# Side-chain changes in a minibinder against a YdhG-like protein

Our target was a bacterial YdhG-like domain-containing protein.

Target sequence: MAKRRKPWVHTPPKPAKPTVPAALRKDVEARARELVESVLKPLHVKPPPDDEGFNYIVDIGTKWYRSYFYLFATYRSPGPTALSPSFEAKFARMEYTGANRFNLAFMRHTGQWVELYSDLTVDQCLQAIKDHPSFIP

Starting binder: SKDDISKEEKIAFFAAVFYRRKYIENGGDKEKAFEEVRRDFMESAKDEEEKKIVEKTVKKLKEKYKKQ

Co-folded model of the target and the binder:
Amino acid sequence: MAKRRKPWVHTPPKPAKPTVPAALRKDVEARARELVESVLKPLHVKPPPDDEGFNYIVDIGTKWYRSYFYLFATYRSPGPTALSPSFEAKFARMEYTGANRFNLAFMRHTGQWVELYSDLTVDQCLQAIKDHPSFIP
Amino acid sequence: SKDDISKEEKIAFFAAVFYRRKYIENGGDKEKAFEEVRRDFMESAKDEEEKKIVEKTVKKLKEKYKKQ
């Protein structure tokens, strides 16, 4: 059988991206769920207007993907519009950078992430998500 | 599903989401919110096709939400 391996001798190793410890994953999930259930859902998940209204949020959730922790909202469009019936949109992203620290980003109207803060603790990230206008879902 | 979403549908969705954000941030001024959405989306439009989609979307958004 032919080997496909090439010698790997010229590139110095780049710093490895940190892996999120399992305990930190669970802690972030638990704290974020508390924020979502106790603050964000009561503020933003409301019954639809009786007549015709804005799009409206039906749920808020969280999700890990590798070193990224996302908050996202599920929206429903008002009745007989040309808009799509529903969408999920991520509105906050916490990127783990090691040592229990995160970079915090919001989503622009283009769908691009913009890092607003770097090197925050979990508490600082969640406080900013709660209070900063860029994270309004 | 994400696979069935056209560029026009994505622009329309984000415009409605960001209209809501602007409306909340400015304390309920609809006209200001419409103008800010138009401005932001036009500034980031990549070509004439996207600009036409934005104009169409904002017009629909204004018709939809002026009655609210």

Nothing here was measured in an experiment; structures and binding effects alike are computational predictions.

## Step 1: F41S

With F41S, the binder's engagement with the target was predicted to be impaired relative to the starting design, our first reference. F41, in the binder's second helix, had rested against target H109. Serine left no reliable pose to inspect, so we can only infer that its small polar side chain could not replace the ring. We kept F41.

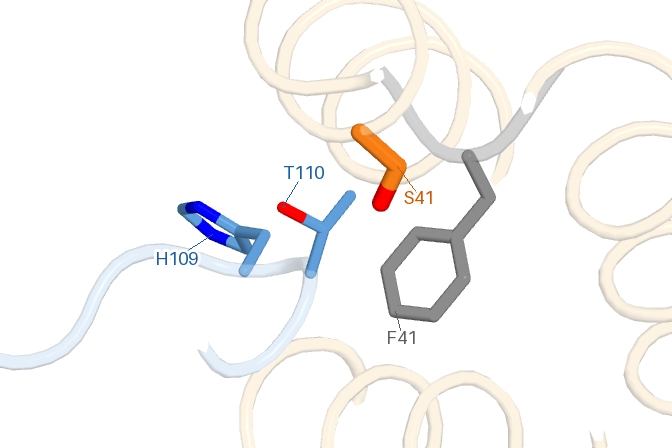
F41S, with the old side chain in gray, the new one in orange, and target H109 and T110 in blue. Throughout, dashed lines are the polar contacts of just the one model drawn; only those that persist from model to model count as bonds in the text.

## Step 2: F18M

Once F18M was introduced, the design became a weaker binder in the prediction. From the first helix, F18 had lain against target R108 and H109. The variant could not be placed with confidence, but a flat ring plausibly suited those two flat side-chain groups better than flexible methionine did. The reference stood.

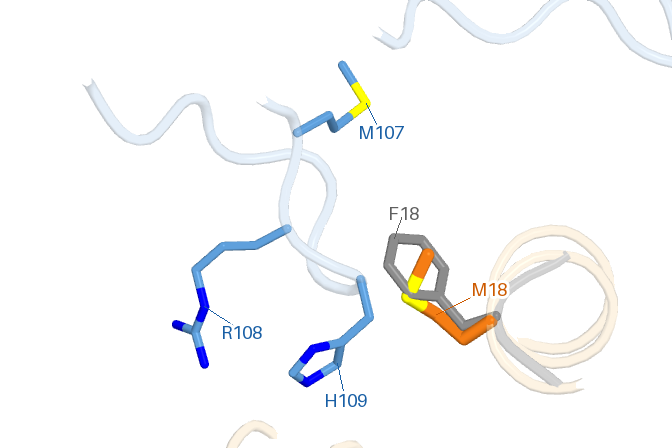
F18M laid onto the earlier design's pose, beside target M107, R108 and H109.

## Step 3: A16N

In terms of predicted binding, A16N was a large improvement over the reference. On the first helix, alanine had only grazed target N55, whereas asparagine reached target F54.

Notice that the whole pose moved too. Binder A12 met target F54, binder V17 traded target Y75 for P137, and binder R21 gained a hydrogen bond to the backbone of target M107. Binder R20 and Y65 let go of target I57 and F54, respectively. The benefit may therefore have come from the new seating as much as from asparagine's own contact. This became the reference.

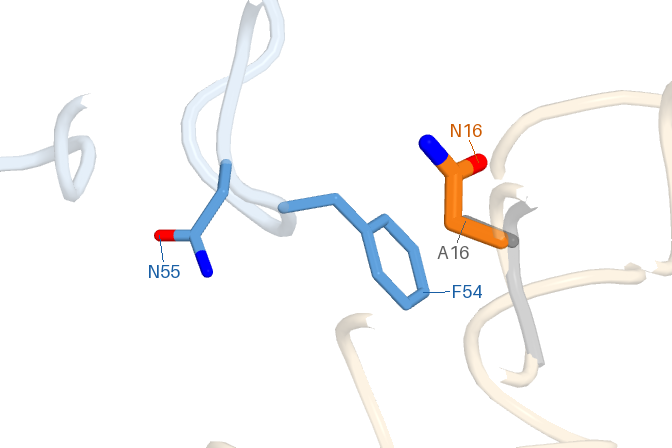
A16N near target F54 and N55, with the old binder laid onto the new pose.

## Step 4: F18A

When the binder took on F18A, its modelled engagement suffered. The ring's contacts with target R108 and H109 disappeared, and alanine found no lasting partner. Both a long flexible replacement and a short one had now fallen behind, which suggested that the ring itself mattered. F18 stayed.

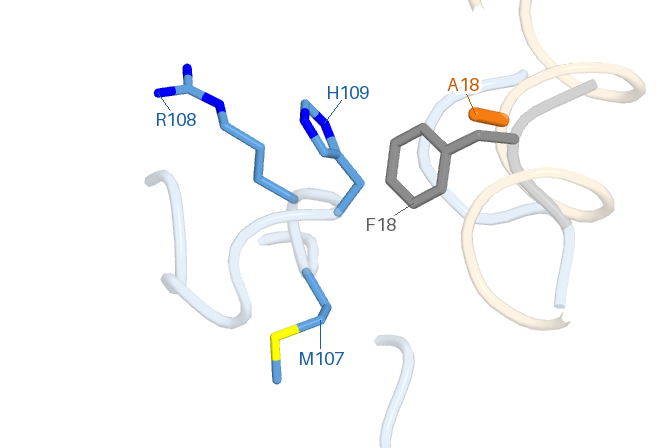
F18A beside target M107, R108 and H109.

## Step 5: L61T

Once L61T was in place, the design was predicted to bind far more weakly. L61, in the third helix, had leaned on target F54, and the variant gave no trustworthy pose. Threonine is shorter, more polar and less comfortable in a helix, so it may have undermined both that contact and the helix behind it. We kept leucine.

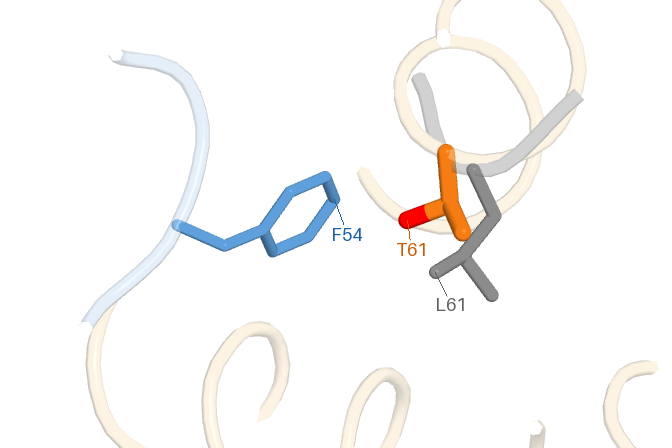
L61T laid onto the earlier design's pose, with target F54.

## Step 6: I24F/K60Y

For computed binding, I24F/K60Y was a long way backward from the reference. In the first helix, I24 had touched target P133 and I136, while phenylalanine held only I136. In the third, tyrosine at position 60 met target F54, as lysine had. Either ring may have been awkward to accommodate, but the pair did not tell us which. Neither was carried forward.

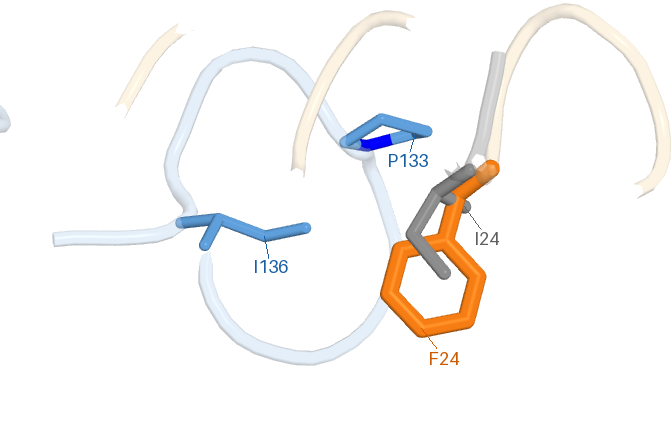
I24F beside target P133 and I136.

## Step 7: I24V/K64I

With I24V/K64I, engagement was predicted to be enhanced. Valine, though smaller, kept both target P133 and I136. In the third helix, K64 had contacted target D51 and F54, and isoleucine retained just F54, a reasonable partner for a compact hydrophobic side chain.

Elsewhere, binder E9 gained a hydrogen bond to target S77, and binder K60 settled against target G53 and bonded to its backbone. We cannot divide the credit between the two changes, and both entered the reference.

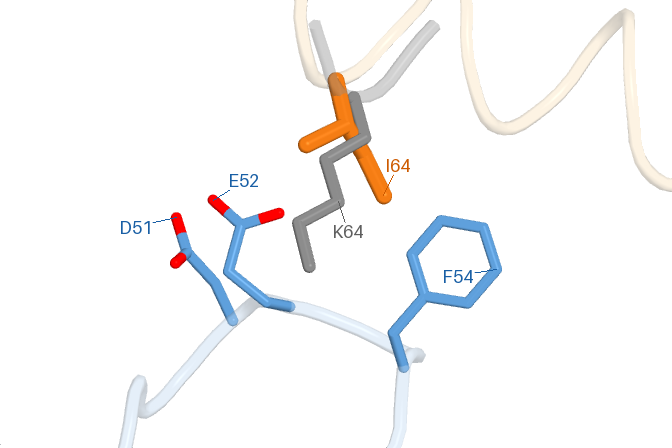
K64I with target D51, E52 and F54.

## Step 8: I5Y/T57I

Once I5Y/T57I was introduced, the design became a much weaker predicted binder. Position 5, in the binder's opening loop, still touched target F87, and position 57, in the third helix, still only brushed target F54. Binder K60 lost its hold on target G53, although binder N16 gained a hydrogen bond to the backbone of target N55 and binder V17 regained target Y75. That mixed exchange did not readily explain so large a drop. The reference stayed.

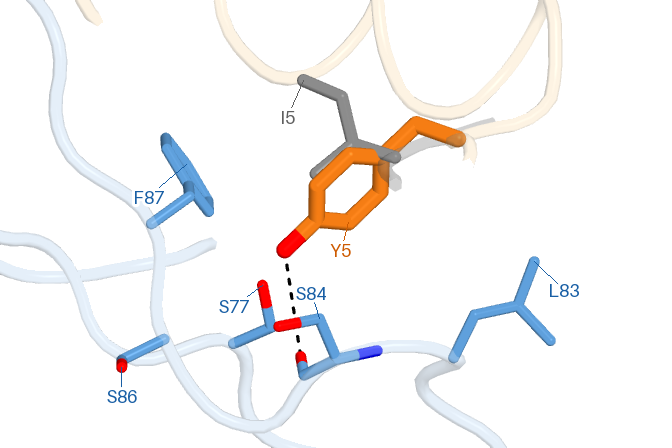
I5Y among target S77, L83, S84, S86 and F87.

## Step 9: F18Y/I64Y

In terms of expected binding, F18Y/I64Y was neither a gain nor a loss. Y18 kept target H109 but not R108, and Y64 stayed on target F54. Binder R20 gained a hydrogen bond to target H44, while binder E9 and D40 lost theirs to target S77 and H109, and binder F14 left target M107. The tie fitted a preference for a ring at position 18, though the changes could have offset each other. Neither was retained.

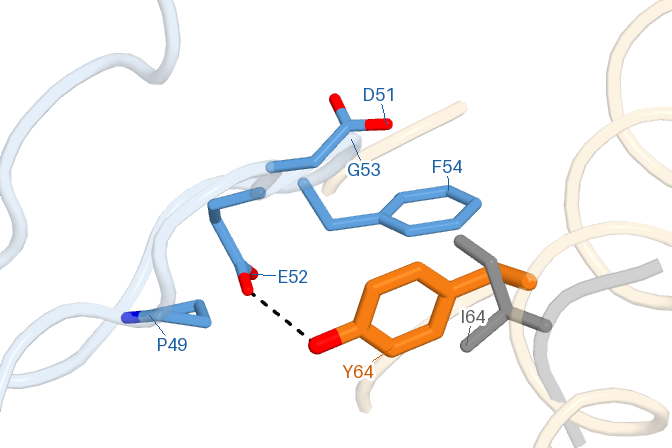
I64Y beside target P49, D51, E52, G53 and F54.

## Step 10: R21I

When the binder took on R21I, its engagement was predicted to be severely impaired. From the first helix, arginine had hydrogen-bonded to the backbone of target M107, S134 and I136. Isoleucine preserved the packing against target P133, S134 and I136, but its side chain cannot donate hydrogen bonds. So those bonds were probably what made R21 valuable, and we kept it.

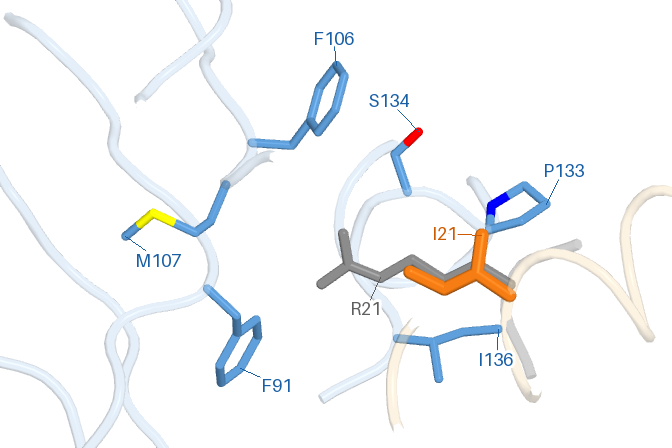
R21I with target residues including M107, P133, S134 and I136.

## Step 11: K60F

With K60F in place, modelled binding became weaker. Lysine had done two jobs, lying along target G53 and F54 and hydrogen-bonding to the G53 backbone. Phenylalanine managed only the F54 contact, and the bond from binder E9 to target S77 also went. This edge of the target loop seemed to prefer a flexible chain with a polar tip. K60 remained.

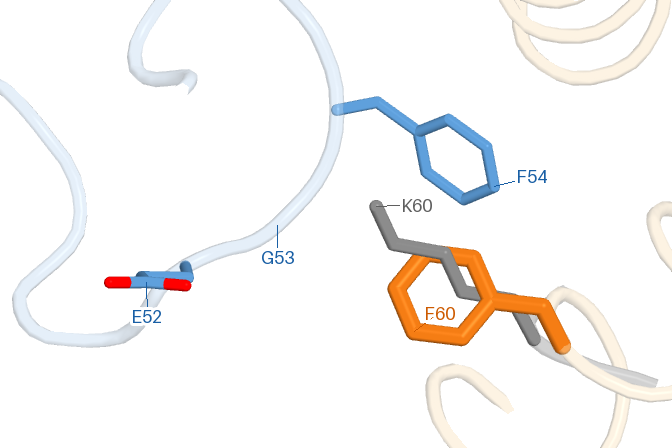
K60F next to target E52, G53 and F54.

## Step 12: I5L

For predicted binding, I5L was an improvement over the reference. Leucine sat against target F87 just as isoleucine had, and binder E9 lost its hydrogen bond to target S77, so the contacts did not explain the gain. Perhaps moving the side chain's branch outward gave a better fit against the ring. We carried I5L into the reference.

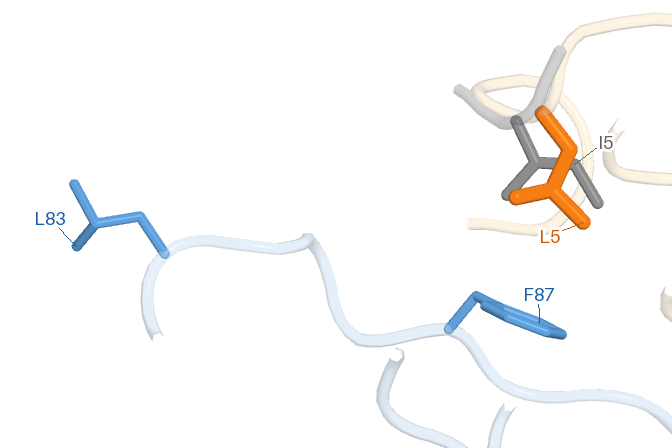
I5L beside target L83 and F87.

## Step 13: N16V

With N16V, the binder was expected to engage the target less well. Valine still touched target F54, but binder I64 slipped off target G53. Since both alanine and valine trailed asparagine, its shape or polar amide may have helped seat this target loop in a way that small hydrophobic groups could not. N16 stayed.

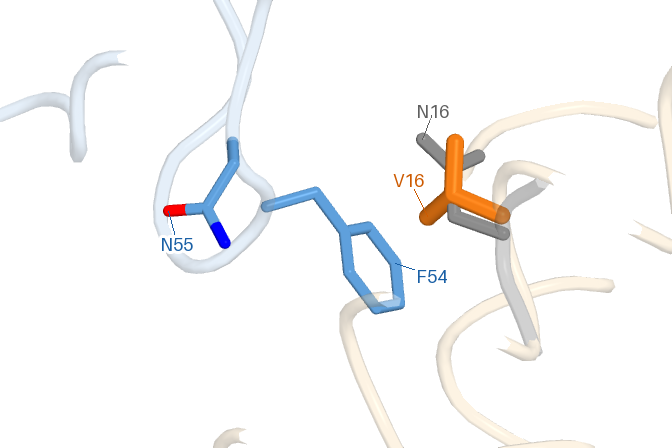
N16V with target F54 and N55.

## Step 14: K67N

Once K67N was introduced, computed binding was neither tighter nor weaker. At the end of the third helix, neither residue made a persistent contact with the target, which probably explained the indifference. Binder D4 picked up target S84, and binder E9 bonded to the backbone of target L83, without evident benefit. The reference was unchanged.

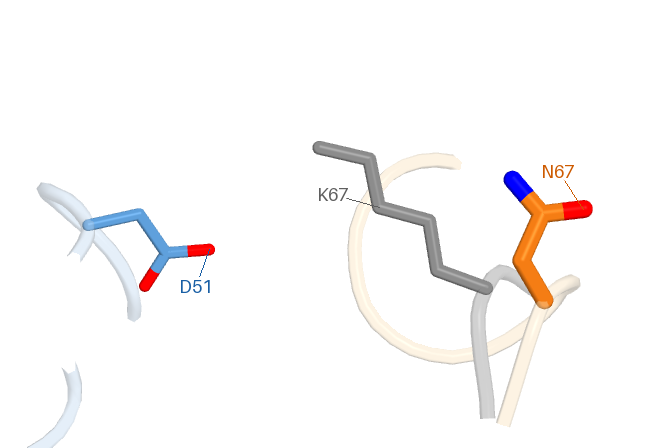
K67N shown with target D51.

## Step 15: L61F

In terms of modelled binding, L61F was a major setback. Leucine had packed against target F54, whereas phenylalanine merely skimmed target T81 in a shifted pose. Binder E9, F14 and N16 found new contacts, but binder L5, A12 and F13 lost target F87, F54 and Y75, respectively. Recall that threonine had also fared badly here: the position appeared to need leucine's size and shape as well as its hydrophobicity. We kept L61.

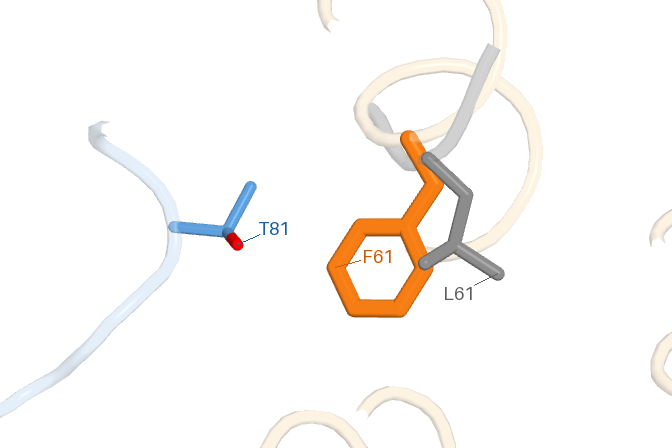
L61F near target T81, with the old binder laid onto the new pose.

## Step 16: F13Y

When the binder took on F13Y, its predicted engagement was greatly impaired. In the first helix, either ring contacted target Y75, F87 and A89, and binder E9 even added a contact with target A82. The contacts alone did not account for the loss. One possibility was that the extra hydroxyl was crowded, or lacked a partner, in this largely hydrophobic patch. F13 was retained.

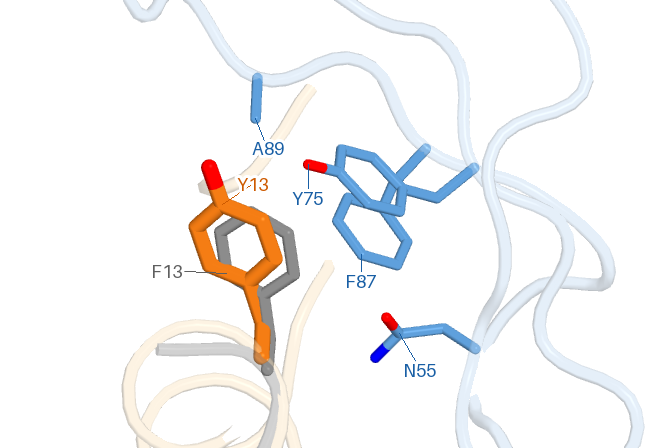
F13Y among target N55, Y75, F87 and A89.

## Taken together: I5L/A16N/I24V/K64I

The best design in the series carried I5L/A16N/I24V/K64I. It had a confidently modelled interface and was predicted to bind far better than the start.

Final binder: SKDDLSKEEKIAFFANVFYRRKYVENGGDKEKAFEEVRRDFMESAKDEEEKKIVEKTVKKLKEIYKKQ

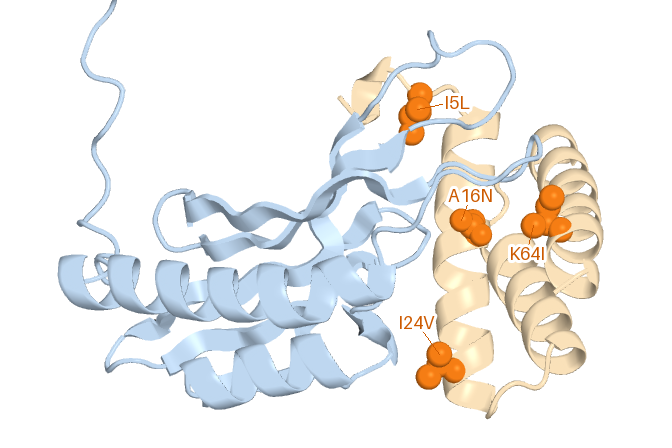
The whole final complex, with the target in pale blue, the binder in pale orange, and the side chains that differ from the start as orange spheres.

So what did this target want? Along the binder's first helix, the predictions favored phenylalanine at 13 against target Y75, F87 and A89, and arginine at 21 to bond with the target backbone. Around target H109 they favored aromatic rings at binder positions 18 and 41, and beside target F87, leucine at 5.

Around target F54, they favored asparagine at binder position 16, lysine at 60 and leucine at 61. Isoleucine at 64 was favored together with valine at 24, which faced target P133 and I136.

They argued against removing the rings at 18 and 41, putting hydrophobic residues in place of the polar ones at 16, 21 and 60, adding a hydroxyl at 13, or exchanging leucine at 61 for a smaller polar residue or a bulkier ring.